# Substitutions at the interface of a nanobody and a DUF6894 protein

A phenylalanine juts from a helix of the DUF6894 domain-containing protein of Methylobacterium, offering a binder an aromatic surface just one turn from a charged glutamate. This protein is the target, and the binder is a nanobody. All structures and binding effects described here are computed by a structure prediction model, so they are plausible estimates rather than measurements.

Target sequence: MTVPRDSRSRYRFHCTDGHVAIIDPKGLALADPTQVRFHAVEVALHAMERVGAGLDWSDWIVDVHDAQGRRVLLLAFREIMPLARAA

Starting nanobody: EVQLVESGGGLVQPGGSLTLSCAASGFTFSRYNLAWYRQAPGKKRELVAGITSTVITYYMDSVKGRFTISRDNAKNSVYLQMNSLRAEDTAVYYCAARILRGWDIIQYWGQGTLVTVSS

The predicted pose of the binder on its target:
């Protein structure tokens, strides 16, 4: 189903480990679900780069909400962190 | 000046292969996420494949297993290897470079290269 007038919807991309949260204050308008998942990956990588790529990100997720506040995607940082695995 | 220049498009038969290239300049290439989008006549532009600065790849379902995105940071280039091409892959393909600055996304586009899959 697409939005009738503007096929894009606004999504918020919050990051959290259950104790600390990085809140997306404005969100991003995206046209399709593939873009939502790719952007969730980009947000996770950006957070790790800014805070410290060597820290333990294993419990972190990107918690994606639509404009109505409904969760549409959970992306675990560990799913995208080949670098988080010890040799 | 930021530039993204696509090449490698053309006419190919169904089942054939093409390699698209995108040469970038004017920004620190290794820090950006790269993506290929496509737009067929009368359709919305859609994300085909993405590759992050840490070389994590992502594909739309219809191209998974057929297309491969890659990057060469030494050459400031991103590539799309397209195999087992189908008529529905006919579109203008656009290279994009993306980076987050805080919560703002900065995105640059190339001019596009036409891929026509026709028997």
């Amino acid at each position: 189903m697409t939005v009738p007038r503007d096929s894009r919807s606004r999504y918020r991309f919050h990051c959290t480990d259950g104790h600390v949260a990085i809140i997306d204050p404005k969100g991003l308008a995206l046209a399709d679900p593939t873009q939502v998942r790719f952007h969730a990956v980009e947000v996770a990588l950006h957070a790790m780069e800014r805070v410290g790529a060597g820290l333990d990100w294993s419990d972190w997720i990107v918690d994606v909400h639509d404009a109505q506040g409904r969760r549409v995607l959970l992306l675990a940082f560990r799913e995208i962190m080949p670098l988080a695995r010890a040799a | 000046e930021v530039q993204l220049v696509e090449s490698g498009g053309g006419l190919v038969q169904p089942g054939g292969s093409l390699t698209l290239s995108c040469a970038a300049s004017g920004f620190t290439f290794s820090r950006y996420n790269l993506a290929w989008y496509r737009q067929a006549p009368g359709k919305k532009r859609e994300l085909v494949a993405g590759i992050t600065s840490t070389v994590i790849t992502y594909y739309m379902d219809s191209v998974k297993g057929r297309f491969t995105i890659s990057r060469d940071n030494a050459k400031n280039s991103v590539y799309l290897q397209m195999n087992s091409l189908r008529a529905e892959d006919t579109a203008v393909y656009y290279c994009a470079a993306r980076i987050l600055r805080g919560w703002d996304i900065i995105q640059y586009w190339g001019q596009g290269t036409l891929v026509t899959v026709s028997s």

Residues are numbered sequentially along each chain, not by an antibody scheme. Initially, the nanobody's framework and its second binding loop, CDR2, lie against target Phe38. CDR1 and CDR3 meet at target Glu42, and CDR3 extends to the target loop spanning Ile22 to Lys26.

## Step 1: N33S/I56V

N33S/I56V is predicted to destabilize the starting complex severely. Originally, Asn33 in CDR1 hydrogen-bonds to target Glu42, and Ile56 in CDR2 rests against target Ile80. Both side chains become shorter, and the nanobody can no longer be placed reliably. This step cannot separate their effects.

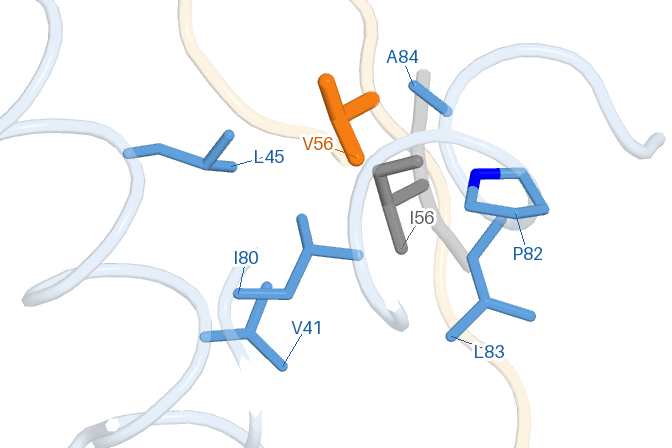
I56V is shown near target Val41, Leu45 and Ile80, with the old side chain gray, the new one orange and target residues blue. The close-ups each come from a single predicted structure, whose polar contacts are dashed; the text goes by what most predictions agree on, which may be fewer bonds.

## Step 2: R98F

R98F greatly reduces predicted binding. Arg98 in CDR3 forms a salt bridge with target Glu42, whereas the variant has no dependable binding geometry. Phenylalanine both removes the positive charge and brings a rigid ring near a carboxylate, and either could matter.

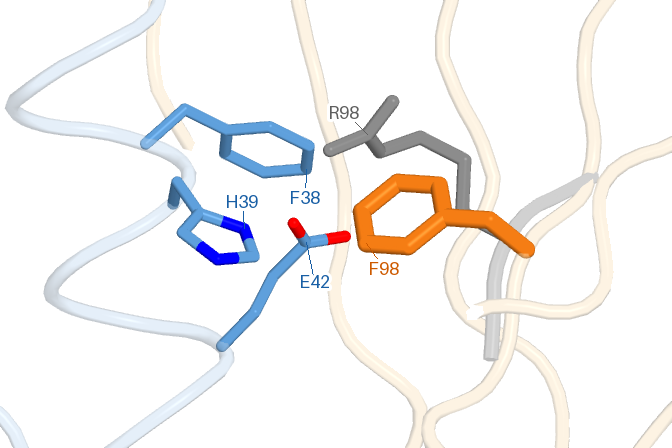
R98F is overlaid on the earlier design's pose beside target Phe38, His39 and Glu42.

## Step 3: T54V

T54V is predicted to stabilize the complex. Thr54 in CDR2 only grazes target Leu45 and Leu83, while valine settles against both and against Ala84. Exchanging a hydroxyl for a methyl preserves the branched shape and probably suits this nonpolar patch better. This variant becomes the best design so far.

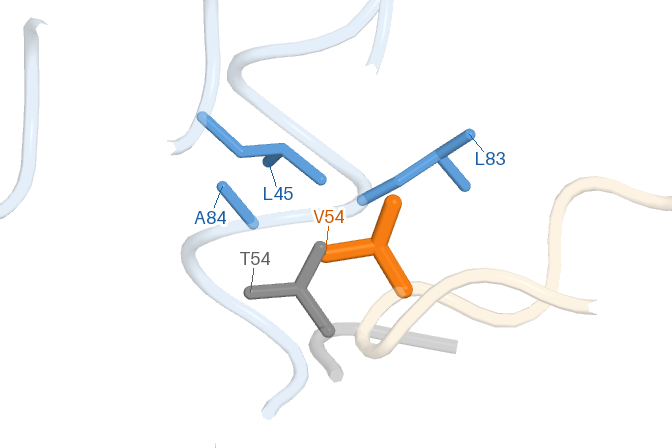
T54V appears with target Leu45, Leu83 and Ala84.

## Step 4: I51H

The predicted effect of I51H is negative. Both isoleucine and histidine at this CDR2 position make only marginal contact with target Phe38, so the contacts do not explain the loss. The nanobody keeps Ile51.

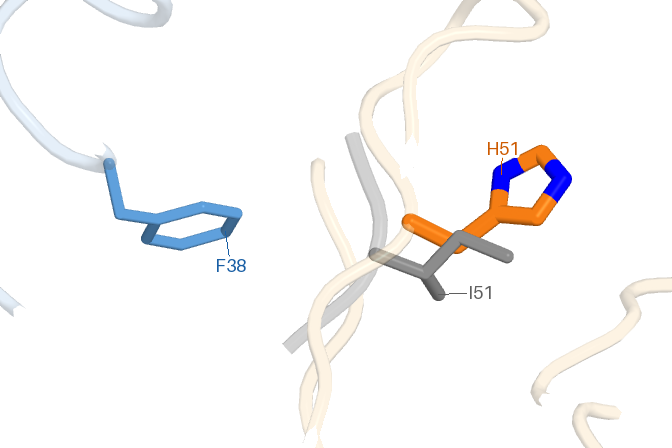
I51H is shown near target Phe38.

## Step 5: I51L/R101G/G102H/D104L

Together, I51L/R101G/G102H/D104L sharply reduce predicted binding. Beforehand, the backbone of binder Gly102 hydrogen-bonds to target His46 and binder Asp104 pairs with target Lys26, while binder Ile51 and Arg101 make little or no contact. The variant has no reliable placement. Losing the charge pair or reshaping CDR3 by moving its glycine could be responsible, but neither is tested alone.

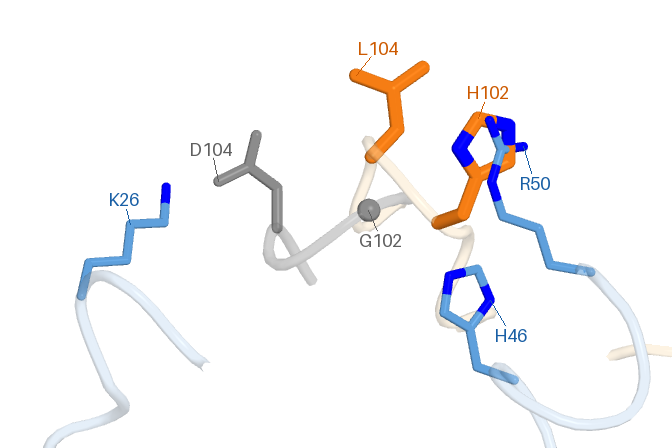
G102H and D104L are overlaid on the earlier design's pose with target Lys26, His46 and Arg50.

## Step 6: N33R

N33R has a strongly negative predicted effect. Binder Asn33 lies against target Glu42 and hydrogen-bonds to it, but with arginine no convincing complex emerges. Although its charge complements glutamate, arginine is probably too long for a place that a compact polar group already fills.

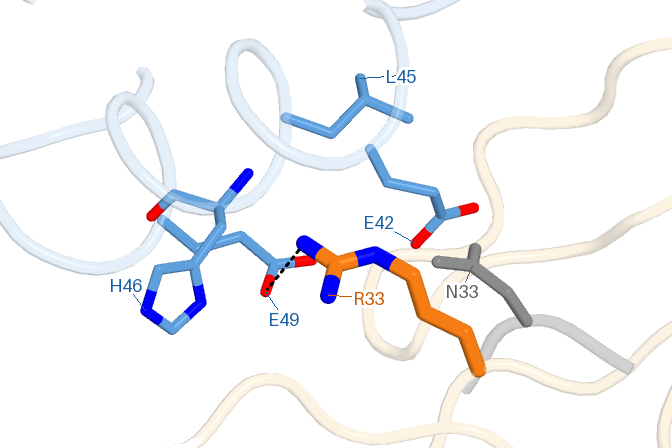
N33R is drawn with target Glu42, Leu45, His46 and Glu49.

## Step 7: T52A

T52A is predicted to destabilize the complex greatly. In the best design so far, Thr52 of CDR2 leans on target Leu45. With alanine, the nanobody's position becomes uncertain. Threonine's branched side chain may be needed to fill space against the helix or to brace its own loop.

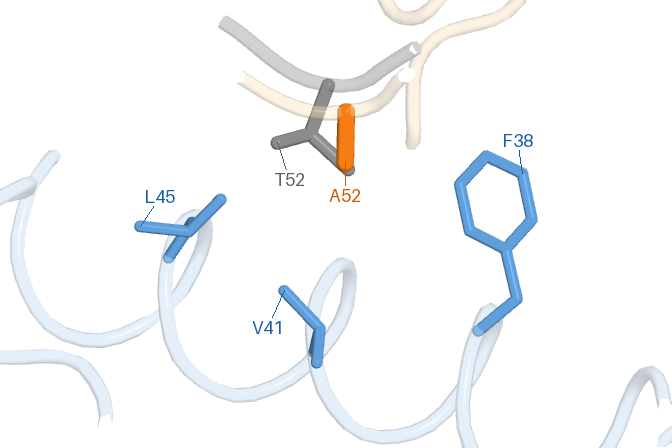
T52A appears beside target Phe38, Val41 and Leu45.

## Step 8: W103R

With W103R, predicted binding falls steeply. Trp103 in CDR3 spreads across target Phe13, Val43 and the loop from Ile22 to Pro25. Arginine yields no trustworthy arrangement, presumably because a flexible, charged chain is a poor substitute for an aromatic face on this largely nonpolar surface.

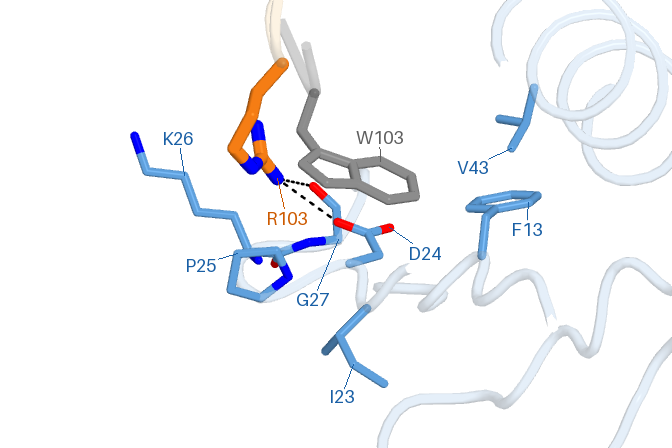
W103R is shown with target Phe13, Val43 and the loop from Ile23 to Gly27.

## Step 9: R31H/V54F

R31H/V54F reduces predicted binding. Binder Arg31 forms a salt bridge with target Glu49, whereas histidine finds no lasting partner. Binder Phe54 still reaches target Leu45 but loses valine's contacts with Leu83 and Ala84, and binder Tyr58 leaves target Thr34. A larger hydrophobic residue need not pack better, although either substitution could cause the decline.

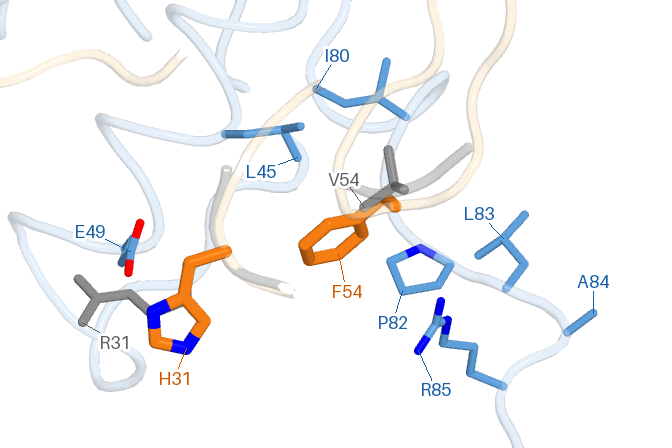
V54F and R31H are drawn with target Leu45, Glu49, Leu83 and Ala84.

## Step 10: S53F

S53F leaves predicted binding essentially unchanged. Ser53 in CDR2 merely brushes target Leu45 and Ala87. Phenylalanine makes fuller contact with that leucine, but binder Tyr58 loses target Thr34 and binder Trp103 loses target Val43. The gain and losses may cancel, and serine stays.

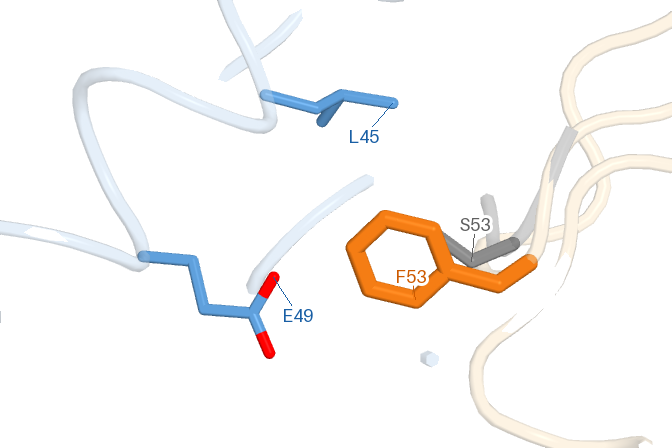
S53F appears near target Leu45 and Glu49.

## Step 11: R98Y/L100H

R98Y/L100H is predicted to destabilize the complex markedly. It removes binder Arg98's salt bridge to target Glu42 and replaces binder Leu100, which nestles among target His39, Glu42, Val43 and His46. No well-defined binding mode remains. Two polar rings may crowd this helix face, though their separate effects are unknown.

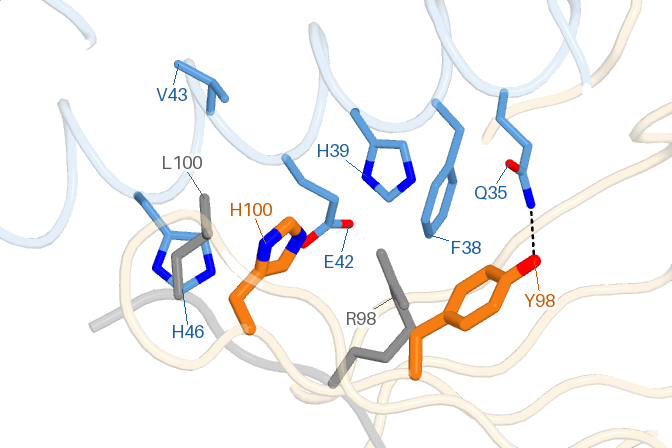
L100H and R98Y are shown with target Phe38, His39, Glu42, Val43 and His46.

## Step 12: I105L

I105L improves predicted binding. Either isomer at this CDR3 position touches target Leu28 and His39. Elsewhere, binder Leu47 takes over from Tyr58 against target Thr34, and binder Tyr58 gains target Val41. Moving the side chain's branch point may let the whole nanobody seat better. Leu105 joins Val54 in the best design so far.

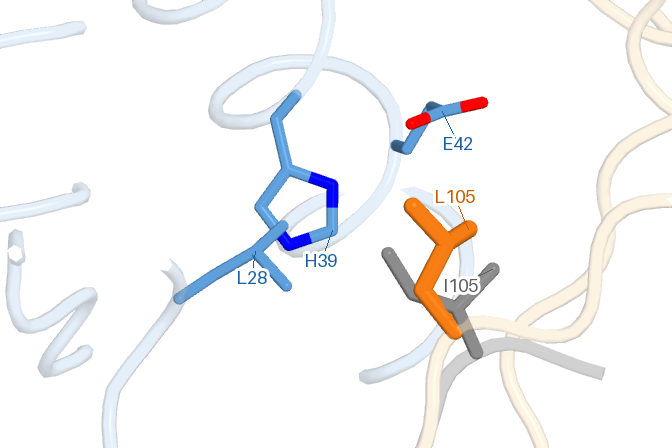
I105L is drawn beside target Leu28, His39 and Glu42.

## Step 13: T52F/L100R

The predicted effect of T52F/L100R is strongly negative. Binder Phe52 extends beyond target Leu45 to Phe38, Val41 and Glu42. Binder Arg100 gains a hydrogen bond to target His39 but gives up leucine's contact with target Glu42.

Meanwhile, binder Asn33 and Leu47 lose their packing against target Glu42 and Thr34, respectively, and binder Lys44 loses a hydrogen bond to target Ser7. The bulkier pair may win local contacts while wedging other parts of the interface apart.

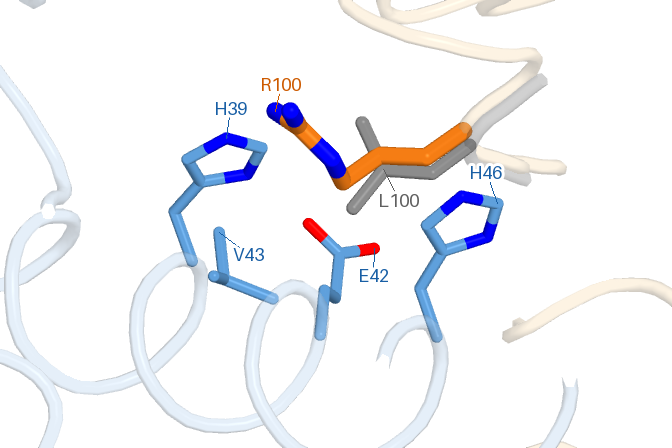
L100R appears among target His39, Glu42, Val43 and His46.

## Step 14: N33S/Y58V

N33S/Y58V is predicted to stabilize the complex, and both substitutions are carried forward. Binder Ser33 preserves the hydrogen bond to target Glu42 and also meets Phe38. In CDR2, Val58 retains tyrosine's contacts with target Arg37 and Phe38 but not Val41, while binder Leu47 gains a backbone hydrogen bond to target Asp32.

Neither substitution can claim the gain alone. Since serine is acceptable here, the loss in step 1 may reflect I56V or the different surrounding sequence.

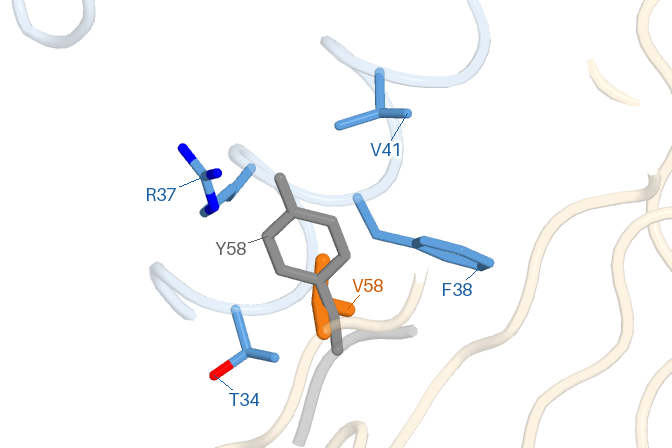
Y58V is shown with target Thr34, Arg37, Phe38 and Val41.

## Step 15: R98A

After R98A, predicted binding is about the same. Alanine gives up arginine's salt bridge to target Glu42 and its contact with Phe38, and binder Trp103 loses target Ile22. The salt bridge thus seems dispensable in this design, suggesting that step 2 suffers more from the added ring than from the missing charge. Binder Arg98 is retained.

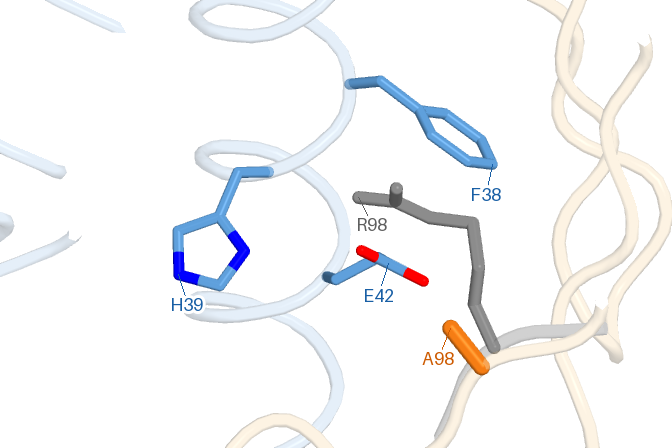
R98A is drawn near target Phe38, His39 and Glu42.

## Step 16: W103F

W103F has a roughly neutral predicted effect. Phenylalanine still covers the target loop from Ile22 to Pro25, although it lacks tryptophan's reach to target Phe13 and Val43. Set beside W103R, this suggests that an aromatic face matters more than ring size. Tryptophan remains in place.

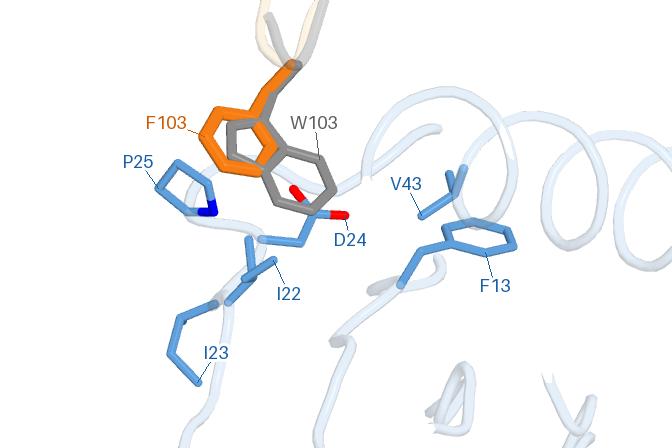
W103F appears with target Phe13, Val43 and the loop from Ile22 to Pro25.

## Step 17: S33L/I51D/R98K/L105D

S33L/I51D/R98K/L105D greatly reduces predicted binding and leaves the docking uncertain. Binder Leu33 cannot make serine's side-chain hydrogen bond to target Glu42, although binder Lys98 preserves a positive charge. Aspartates replace binder Ile51, at the fringe of target Phe38, and binder Leu105, against target Leu28 and His39. Burying these charges could be costly, but the cause is not isolated.

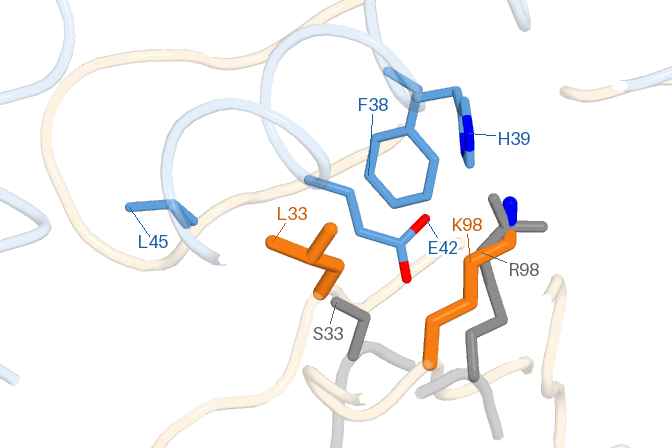
S33L and R98K are shown beside target Phe38, His39, Glu42 and Leu45.

## Step 18: G50V/V58Y

G50V/V58Y is predicted to destabilize the complex severely, and no credible arrangement is found. Beforehand, binder Gly50 skims target Phe38, and binder Val58 contacts target Arg37 and Phe38. Earlier designs accommodate tyrosine at position 58, so suspicion falls on the new bulk at position 50, alone or crowded by that ring.

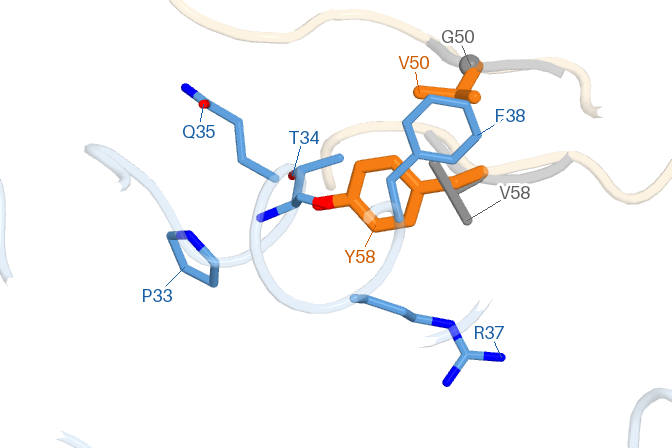
V58Y and G50V are overlaid on the earlier design's pose with target Thr34, Arg37 and Phe38.

## Step 19: R31K/S33N/L34M/S53T

The predicted effect of R31K/S33N/L34M/S53T is positive, and all four are kept. Binder Lys31 loses arginine's salt bridge to target Glu49, while binder Asn33 keeps serine's contacts with target Phe38 and Glu42. Binder Met34, like leucine, hardly reaches target Phe38, and binder Thr53 drops serine's faint contact with target Ala87. These contacts do not account for the improvement.

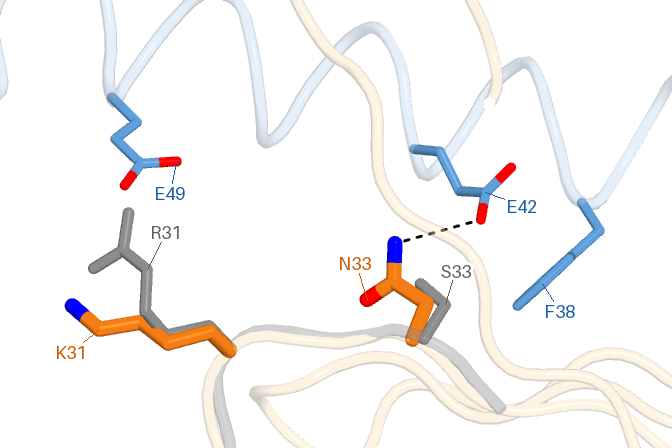
S33N and R31K are drawn with target Phe38, Glu42 and Glu49.

## The resulting design: R31K/L34M/S53T/T54V/Y58V/I105L

The design from step 19 is the best overall, with a confidently modelled interface and much better predicted binding than the start.

Final nanobody: EVQLVESGGGLVQPGGSLTLSCAASGFTFSKYNMAWYRQAPGKKRELVAGITTVVITVYMDSVKGRFTISRDNAKNSVYLQMNSLRAEDTAVYYCAARILRGWDLIQYWGQGTLVTVSS

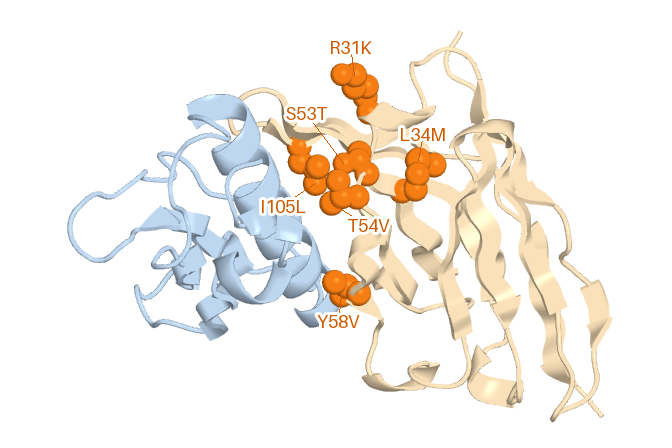
The whole final complex shows the target in pale blue and the binder in pale orange, with side chains that differ from the start as orange spheres.

## What this target wants from a binder

The predictions favor compact side chains along the target helix. Binder Leu47, Thr52 and Val58 gather around target Phe38, while binder Val54 and Ile56 provide aliphatic cover for target Leu45 and Leu83. Target Glu42 is suited by a small hydrogen-bonding partner, asparagine or serine, at binder position 33.

In CDR3, the predictions favor leucines at positions 100 and 105 and an aromatic ring at 103 over the target loop. The best design also keeps binder Gly102 against target His46, and pairs binder Asp104 and Asp61 with target Lys26 and Arg37, respectively, though none of these is tested alone. The salt bridges from binder positions 31 and 98 appear optional.

On the binder, the predictions argue against arginine at 33 or 103, an aromatic ring at 98, histidine at 51 and alanine at 52. With less certainty, because the substitutions come in combination, they also disfavor added bulk at 50, 52, 54 or 100 and negative charge at 51 or 105.